Side-chain substitutions in a minibinder against an anti-sigma factor antagonist

A binder at this site has to cover exposed leucine, isoleucine and valine side chains while accommodating the arginines, hydroxyls and backbone groups between them, which are costly to bury without a partner. The target is an anti-sigma factor antagonist from Pseudonocardiaceae, and the binder is a three-helix protein of 69 residues. Every structure and outcome here is computed, and no binding has been measured.

Target sequence: MDFRGCTPYEEHPMSTDVFHDEELVSVDVSREADVVVVRVTGELDMSTLEPVERAVWQELAADPRGLVVDMRDVTFCGSTGLRLLVQARQRATSTRAGFRVVTAMNPTVSRVLEISGLDTVFEQCESVSDAVRELTAAA

Starting binder sequence: MSKKEEKKKLKKVDKRILKGNYRDLKEILKELKEEFKGNPEMLKLLENMAKKYLKNYRKFEEEEEEEAQ

Modelled complex:
């Protein structure tokens, strides 16, 4: 019989995100039902924008059914982040893809959208599940 | 529960957003207006964005000046 003593679970795989360069952001991309979810964690400003921007444009180039930008764990969103969101929404609109932002009552994100007037432009959701459901609802 | 604590938290968020971003926002809006020239719906969106941001920036400056008295 095999010995199965106190072997712990395998460690989680190491992330290869941009943290090595002292970046204050991480980006995770996932897909559900042809909807792409780009999750941003940390600060979104000029110094951290590049990996987020690259992920967003790469995924939009694949003509998804929709794009969800999950900002639940964003701790700051500067004006360069707002630029990306405006550009991404317009790009999605031009290809008839849906666009949603998950804010989940995150006051940092909700407030910057309100201050800039984008709160009436972007469709905001409480969760990724809600956003994906709205983008995949049978017509 | 505490409306005063909620207002203080939002004011700190407003300060970082408004004071840290205003110059960059003006440049970004200029770039976006050029990118979307010929798209009246986007130009109207960007104009409204500029107006709201400036209004909130001026309101924030006025409140800071009054509190410094």
């Amino acid at each position: 019989m095999d010995f199965r003593g106190c072997t712990p679970y395998e460690e989680h795989p190491m992330s290869t995100d941009v943290f090595h360069d002292e970046e204050l952001v991480s980006v995770d991309v996932s897909r559900e039902a042809d909807v792409v979810v780009v999750r941003v964690t940390g600060e979104l400003d000029m110094s951290t924008l590049e990996p987020v921007e690259r992920a967003v444009w790469q995924e939009l180039a694949a003509d998804p059914r929709g794009l969800v930008v999950d900002m639940r764990d964003v701790t700051f969103c500067g004006s360069t982040g707002l630029r990306l969101l405006v550009q991404a929404r317009q790009r999605a609109t031009s290809t008839r893809a849906g666009f949603r932002v998950v804010t989940a009552m995150n006051p940092t994100v909700s407030r910057v959208l309100e201050i800039s007037g984008l709160d009436t432009v972007f469709e905001q959701c409480e969760s990724v599940s809600d956003a994906v459901r709205e983008l995949t609802a049978a017509a | 529960m505490s409306k005063k604590e909620e207002k203080k938290k939002l004011k700190k968020v407003d300060k970082r957003i408004l004071k840290g971003n205003y110059r960059d926002l003006k440049e970004i809006l200029k770039e976006l207006k050029e990118e979307f020239k010929g798209n009246p719906e986007m130009l109207k969106l960007l104009e409204n964005m500029a107006k709201k941001y400036l209004k909130n920036y001026r309101k924030f400056e006025e409140e800071e000046e009054e509190e410094a008295q």

At the start, binder helix 1 lies against target Phe76, Arg111, Val112 and Ile115. Helix 2 runs from target Gly78 to Gln90, and helix 3 covers much of the stretch from target Ile115 to Val121. All substitutions are in the binder. Each round is made from and compared with the reference, meaning the best design so far.

Round 1, p.Glu31Met + p.Glu66Lys, is predicted to bind far more weakly. Binder Glu31 forms a salt bridge with target Arg83 in the reference, whereas binder Glu66 has no steady contact. The variant cannot be placed reliably on the target. Losing the charge pair is a plausible cause, but the two substitutions are not separated.

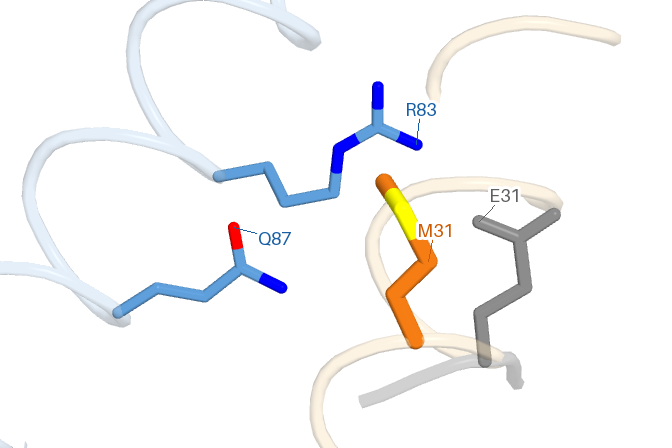
The p.Glu31Met variant is laid onto the reference pose, with the old side chain gray, the new one orange, and target Arg83 and Gln87 blue. Each close-up shows one of several predicted models, with close polar atoms joined by dashes; the text counts only contacts that most of the models share.

With p.Val13Met + p.Asn21Gly, round 2 is expected to bind about as tightly as the reference. The longer Met13 keeps its contact with target Arg111 and also reaches Pro107. Gly21 gives up the asparagine's packing against target Gly78 and Ser79 but hydrogen bonds to Ser79 through its own backbone. Gains and losses may cancel, and neither substitution is kept.

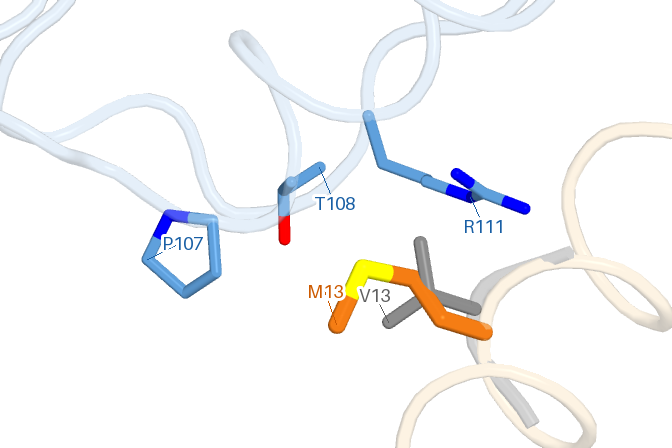
The p.Val13Met substitution is shown with target Pro107, Thr108 and Arg111.

Round 3 combines p.Leu18Pro + p.Glu31Met and is expected to give a much weaker binder. Pro18 loses the leucine's contact with target Ile115, and proline may also distort helix 1. The binder shifts, with Met31 lying against target Val86, Gln87 and Gln90. The salt bridges from binder positions 16 and 31 to target Glu43 and Arg83 both disappear.

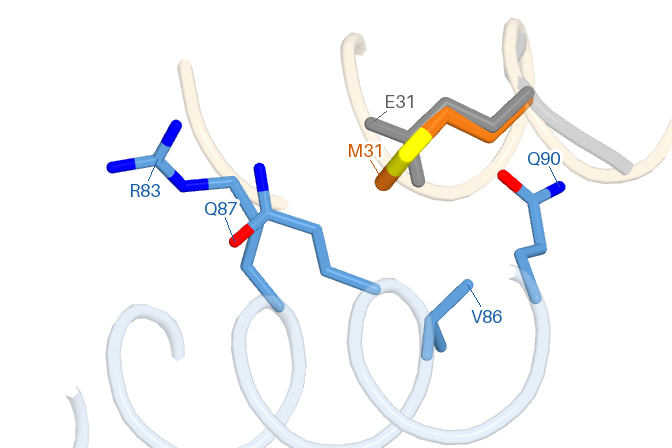
The old binder is laid onto the new pose to show p.Glu31Met with target Arg83, Val86, Gln87 and Gln90.

In round 4, p.Lys9Leu + p.Lys52Arg is predicted to bind more weakly. Leu9 only grazes target Pro107, so it may leave a hydrophobic side chain in water. Arg52 keeps the lysine's contact with target Gly117 and adds Ser116 and a hydrogen bond to the Glu114 backbone. These added contacts do not explain the decline.

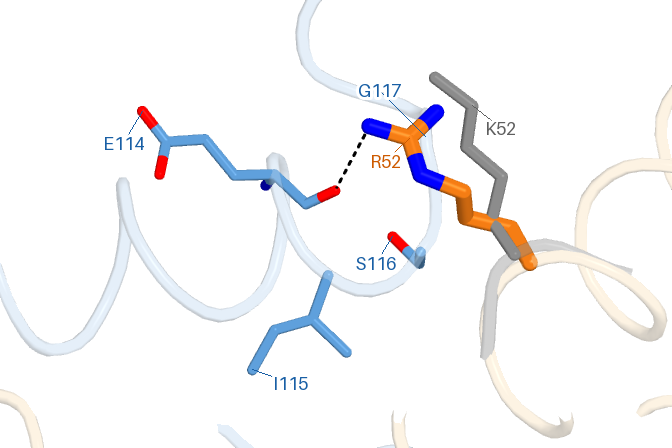
The p.Lys52Arg substitution appears beside target Glu114, Ile115, Ser116 and Gly117.

A far weaker binder is expected from round 5, p.Asp14Ala + p.Tyr53Phe. In the reference, binder Asp14 pairs with target Arg111, and binder Tyr53 rests against target Ile115 and Ser116. Without the carboxylate and the phenolic hydroxyl, no dependable binding arrangement emerges. The missing salt bridge is a reasonable suspect, though either change could contribute.

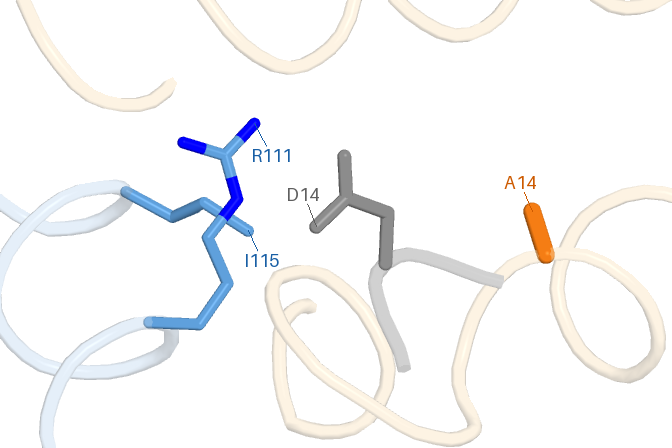
The p.Asp14Ala variant is laid onto the reference pose near target Arg111 and Ile115.

Round 6 makes p.Leu10Lys + p.Arg16His + p.Asn21Ile + p.Tyr53Phe, and is predicted to bind much more weakly. His16, shorter and mostly neutral, loses the arginine's salt bridge to target Glu43 and its contact with Phe76. Ile21 meets target Val112 but cannot replace the asparagine's hydrogen bond to the Ser79 backbone. Lys10 has no lasting contact, and Phe53 keeps the tyrosine's partners, so the lost polar interactions seem the likelier cause.

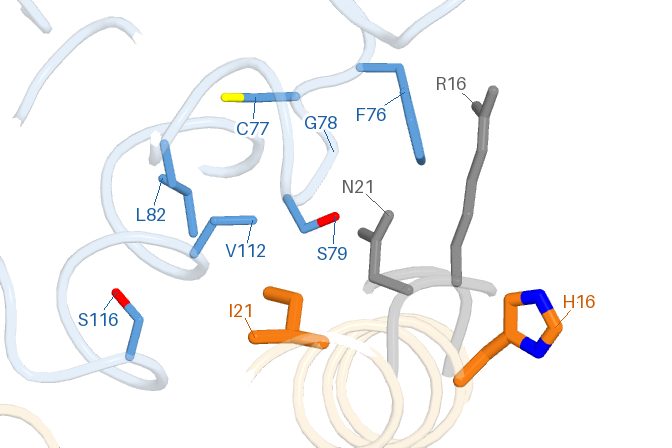
The view shows p.Asn21Ile + p.Arg16His with target residues including Phe76, Gly78, Ser79 and Val112.

Round 7 makes p.Ile17Thr + p.Asn21Asp, and is predicted to bind more tightly. Asp21 retains the asparagine's contacts and adds a hydrogen bond to the side chain of target Ser79. That serine begins a helix, where free backbone NH groups generally suit a carboxylate. Thr17 keeps only target Ile115, giving up Arg111 and Val112, while binder Arg16 gains a salt bridge to target Asp45. The polar gains may outweigh the lost packing, and this design becomes the reference.

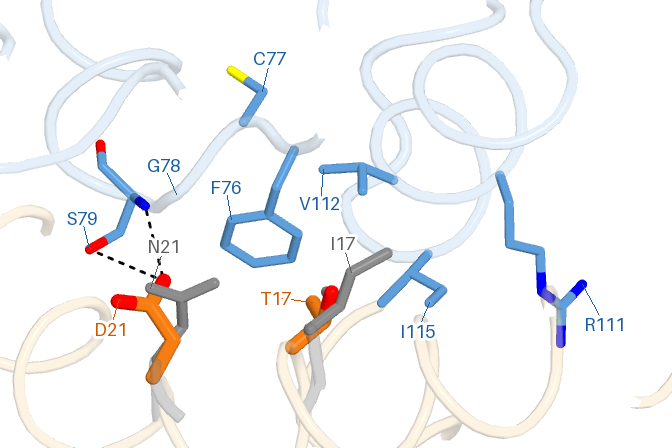
The view shows p.Asn21Asp + p.Ile17Thr with target residues including Gly78, Ser79, Arg111, Val112 and Ile115.

In round 8, p.Val13Ala + p.Asp14Leu + p.Thr17Phe + p.Ile28Leu is expected to be a far weaker binder. Phe17 reaches target Phe76, Gly78, Leu82 and Val112, but losses surround it. Leu14 cannot form the salt bridge to target Arg111, Ala13 hardly reaches target Thr108, and Leu28 loses target Thr80. Binder Asp21 also drops its bond to the target Ser79 side chain.

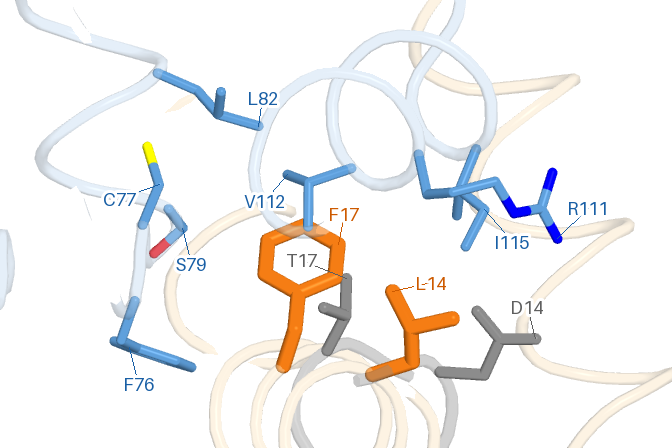
Target Phe76, Leu82, Arg111, Val112 and Ile115 are among the residues drawn around p.Thr17Phe + p.Asp14Leu.

Round 9, p.Leu10Glu + p.Thr17Phe, is predicted to bind much more weakly. Binder Leu10 lies against target Pro107 and Arg111 in the reference, while Glu10 merely brushes the arginine despite its opposite charge. Phe17 contacts just target Val112 and Ile115 here. Binder Val13 and Arg16 lose target Thr108 and Asp45 respectively, suggesting that helix 1 is less well seated.

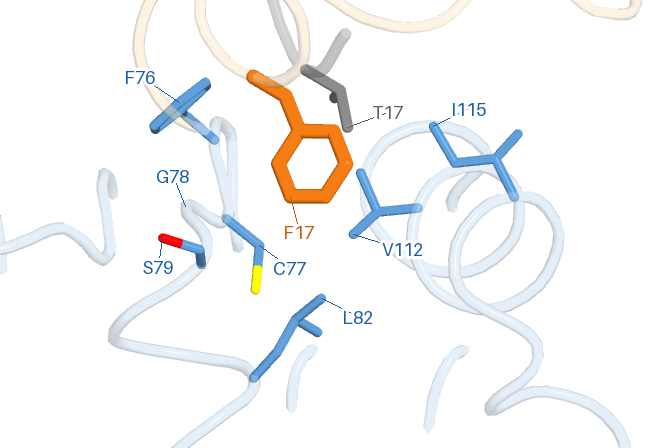
The p.Thr17Phe substitution is drawn with target residues including Phe76, Leu82, Val112 and Ile115.

For round 10, p.Leu32Phe + p.Glu35Pro, the expectation is a far weaker binder. In the reference, binder Leu32 sits against target Arg83 and Gln87, and binder Glu35 hydrogen bonds to that glutamine. The variant's placement is too uncertain to assign contacts. Proline may disrupt helix 2, and the larger ring may fit poorly.

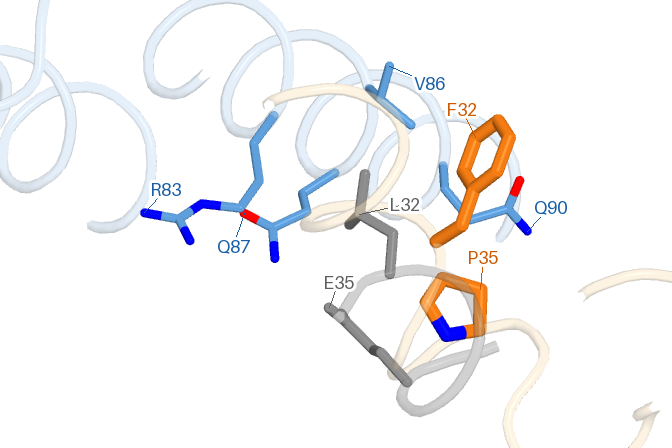
The p.Leu32Phe + p.Glu35Pro variant is laid onto the reference pose beside target Arg83, Val86, Gln87 and Gln90.

Round 11 pairs p.Thr17Phe + p.Lys52Arg and leaves predicted binding about unchanged. Where threonine meets only target Ile115, Phe17 also covers Phe76, Gly78, Ser79, Leu82 and Val112. Arg52 adds a salt bridge to target Asp119 and a hydrogen bond to the Glu114 backbone. Binder Tyr53 loses target Ile115 and Ser116, which may offset these gains. The reference stays as it is.

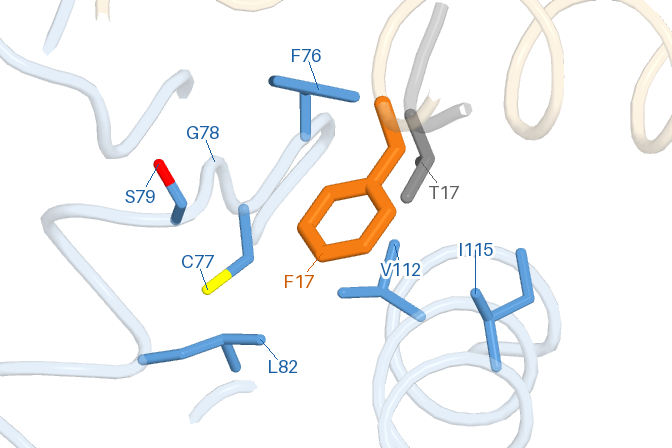
Target Phe76 through Ser79, Leu82, Val112 and Ile115 are shown around p.Thr17Phe.

A weaker binder is expected from round 12, p.Glu6Gln + p.Asp24Asn. Gln6 loses a marginal contact with target Pro107, while Asn24 turns a faint contact with target Ser79 into a hydrogen bond. Elsewhere, binder Leu10 leaves target Pro107 and binder Arg16 loses target Asp45. These indirect losses may matter, as may removing two negative charges.

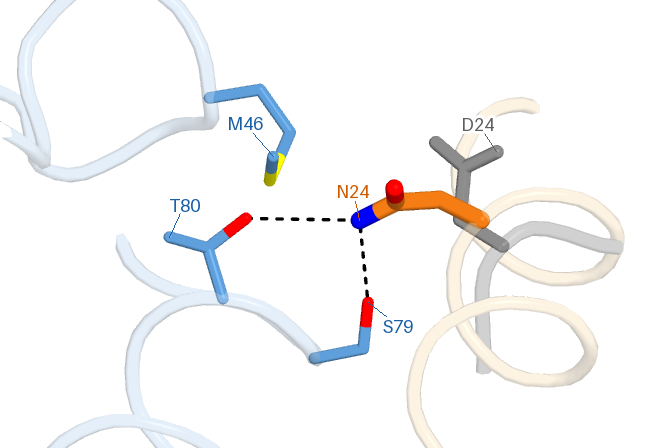
The p.Asp24Asn substitution is shown with target Met46, Ser79 and Thr80.

In round 13, p.Asp14Asn + p.Asp21Gln is predicted to bind more weakly. Gln21 still hydrogen bonds to target Ser79, but neutral Asn14 no longer holds target Arg111. Binder Leu10, Val13 and Thr17 lose packing too. Since asparagine is nearly the same size as aspartate, this suggests that the charge at position 14 helps anchor helix 1.

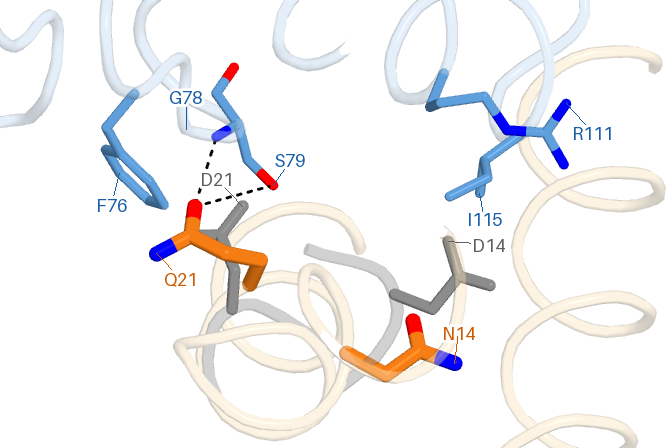
The view shows p.Asp21Gln + p.Asp14Asn with target Phe76, Gly78, Ser79, Arg111 and Ile115.

Round 14, p.Lys9Ser + p.Asp14Phe + p.Leu32Tyr + p.Met49Ser, is expected to be a much weaker binder. It removes the carboxylate that pairs with target Arg111 and the methionine that covers target Leu118, and puts a larger residue beside target Arg83 and Gln87. No trustworthy complex is modelled, and no single substitution can be blamed.

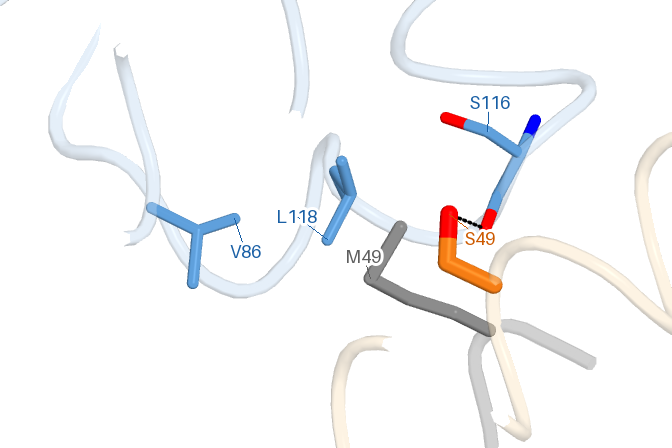
The p.Met49Ser substitution appears with target Val86, Ser116 and Leu118.

With p.Thr17Phe + p.Asp21Gly, round 15 is expected to be a stronger binder. Phe17 spreads across target Phe76, Gly78, Ser79, Leu82, Val112, Ile115 and Ser116, while Gly21 gives up the aspartate's hydrogen bonds and only skims target Ser79. Positions 17 and 21 face the same patch, so glycine may let the ring settle more comfortably. The ring makes similar contacts in round 11, however, so contacts alone do not explain the difference. Both substitutions enter the reference.

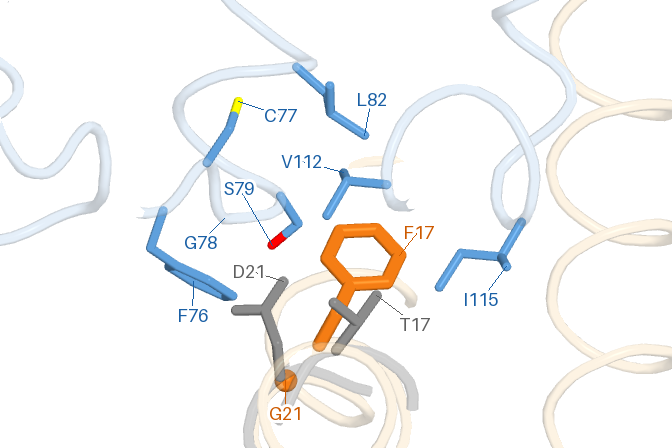
Target Phe76 through Ser79, Leu82, Val112 and Ile115 are drawn around p.Thr17Phe + p.Asp21Gly.

Round 16 brings p.Leu10Val + p.Leu25Ile + p.Glu35Gln + p.Lys52Ala, and is predicted to bind far more weakly. Ile25 and Gln35 preserve the contacts with target Ser79 and Gln87. The shorter Val10 and Ala52 scarcely reach target Pro107 and Gly117 respectively, and binder Asp14 loses its salt bridge to target Arg111. Trimming these side chains may loosen the neighbouring interface.

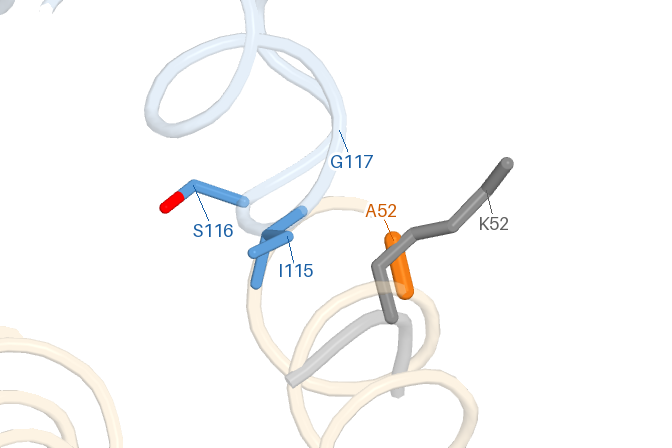
The p.Lys52Ala substitution is shown beside target Ile115, Ser116 and Gly117.

Round 17 brings p.Leu25Met + p.Leu29Tyr + p.Glu31Met + p.Glu61Leu, and is predicted to bind more tightly. The binder shifts, and Met31 trades the salt bridge with target Arg83 for packing against Val86 and Gln87, with its backbone hydrogen bonding to Gln90. Met25 keeps target Ser79 and adds Ser116. Tyr29 hydrogen bonds to the target Ser116 backbone, where the leucine has no steady partner, and position 61 stays out of contact. Met31 also occurs in rounds 1 and 3, so its value appears to depend on context, perhaps on Met25 and Tyr29 supporting the shifted pose. All four substitutions are kept.

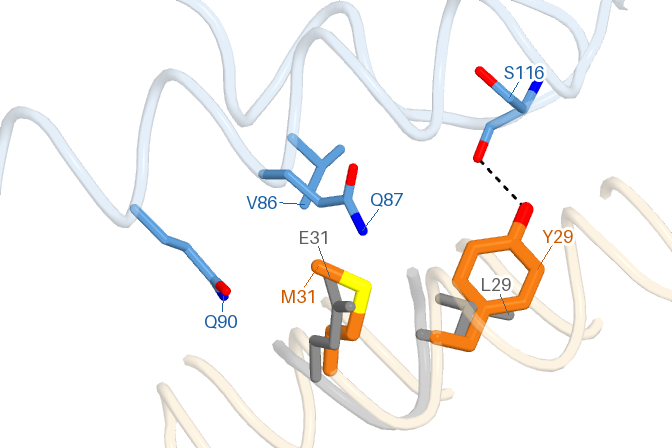
The old binder is laid onto the new pose to show p.Glu31Met + p.Leu29Tyr with target Val86, Gln87, Gln90 and Ser116.

The best design overall comes from round 17 and is predicted to bind far more tightly than the start. It carries p.Ile17Phe + p.Asn21Gly + p.Leu25Met + p.Leu29Tyr + p.Glu31Met + p.Glu61Leu.

Final binder sequence: MSKKEEKKKLKKVDKRFLKGGYRDMKEIYKMLKEEFKGNPEMLKLLENMAKKYLKNYRKFLEEEEEEAQ

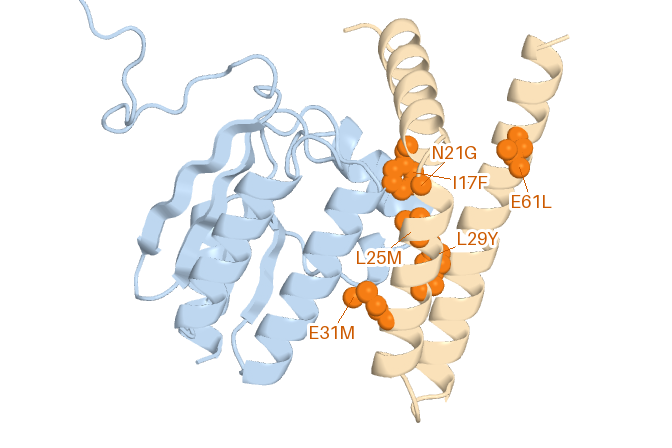
The whole final complex has the target in pale blue and the binder in pale orange, with side chains that differ from the start as orange spheres.

On binder helix 1, the predictions favor a hydrophobic center flanked by charge pairs. Phe17 covers the patch around target Phe76, Leu82, Val112 and Ile115, and is favored together with glycine at binder position 21. Binder Asp14 pairs with target Arg111, binder Arg16 with target Glu43, and binder Leu10 covers target Pro107 and Arg111.

On helix 2, the favored combination has flexible hydrophobic side chains at 25 and 31 and a tyrosine at 29 that reaches the target backbone. In that confidently modelled pose, binder Asp24 takes over the salt bridge to target Arg83, and binder Glu35 pairs with target Arg89. Binder Ile28 and Leu32, with Met49 from helix 3, together cover target Leu82, Leu118 and Val121.

The predictions disfavor variants that replace binder Asp14 or Leu10, put proline in a contacting helix, or shorten binder Arg16, Met49 or Lys52. Every round changes several residues, so these preferences are inferred from combinations. They favor adding hydrophobic coverage while keeping the charged anchors of helix 1 engaged.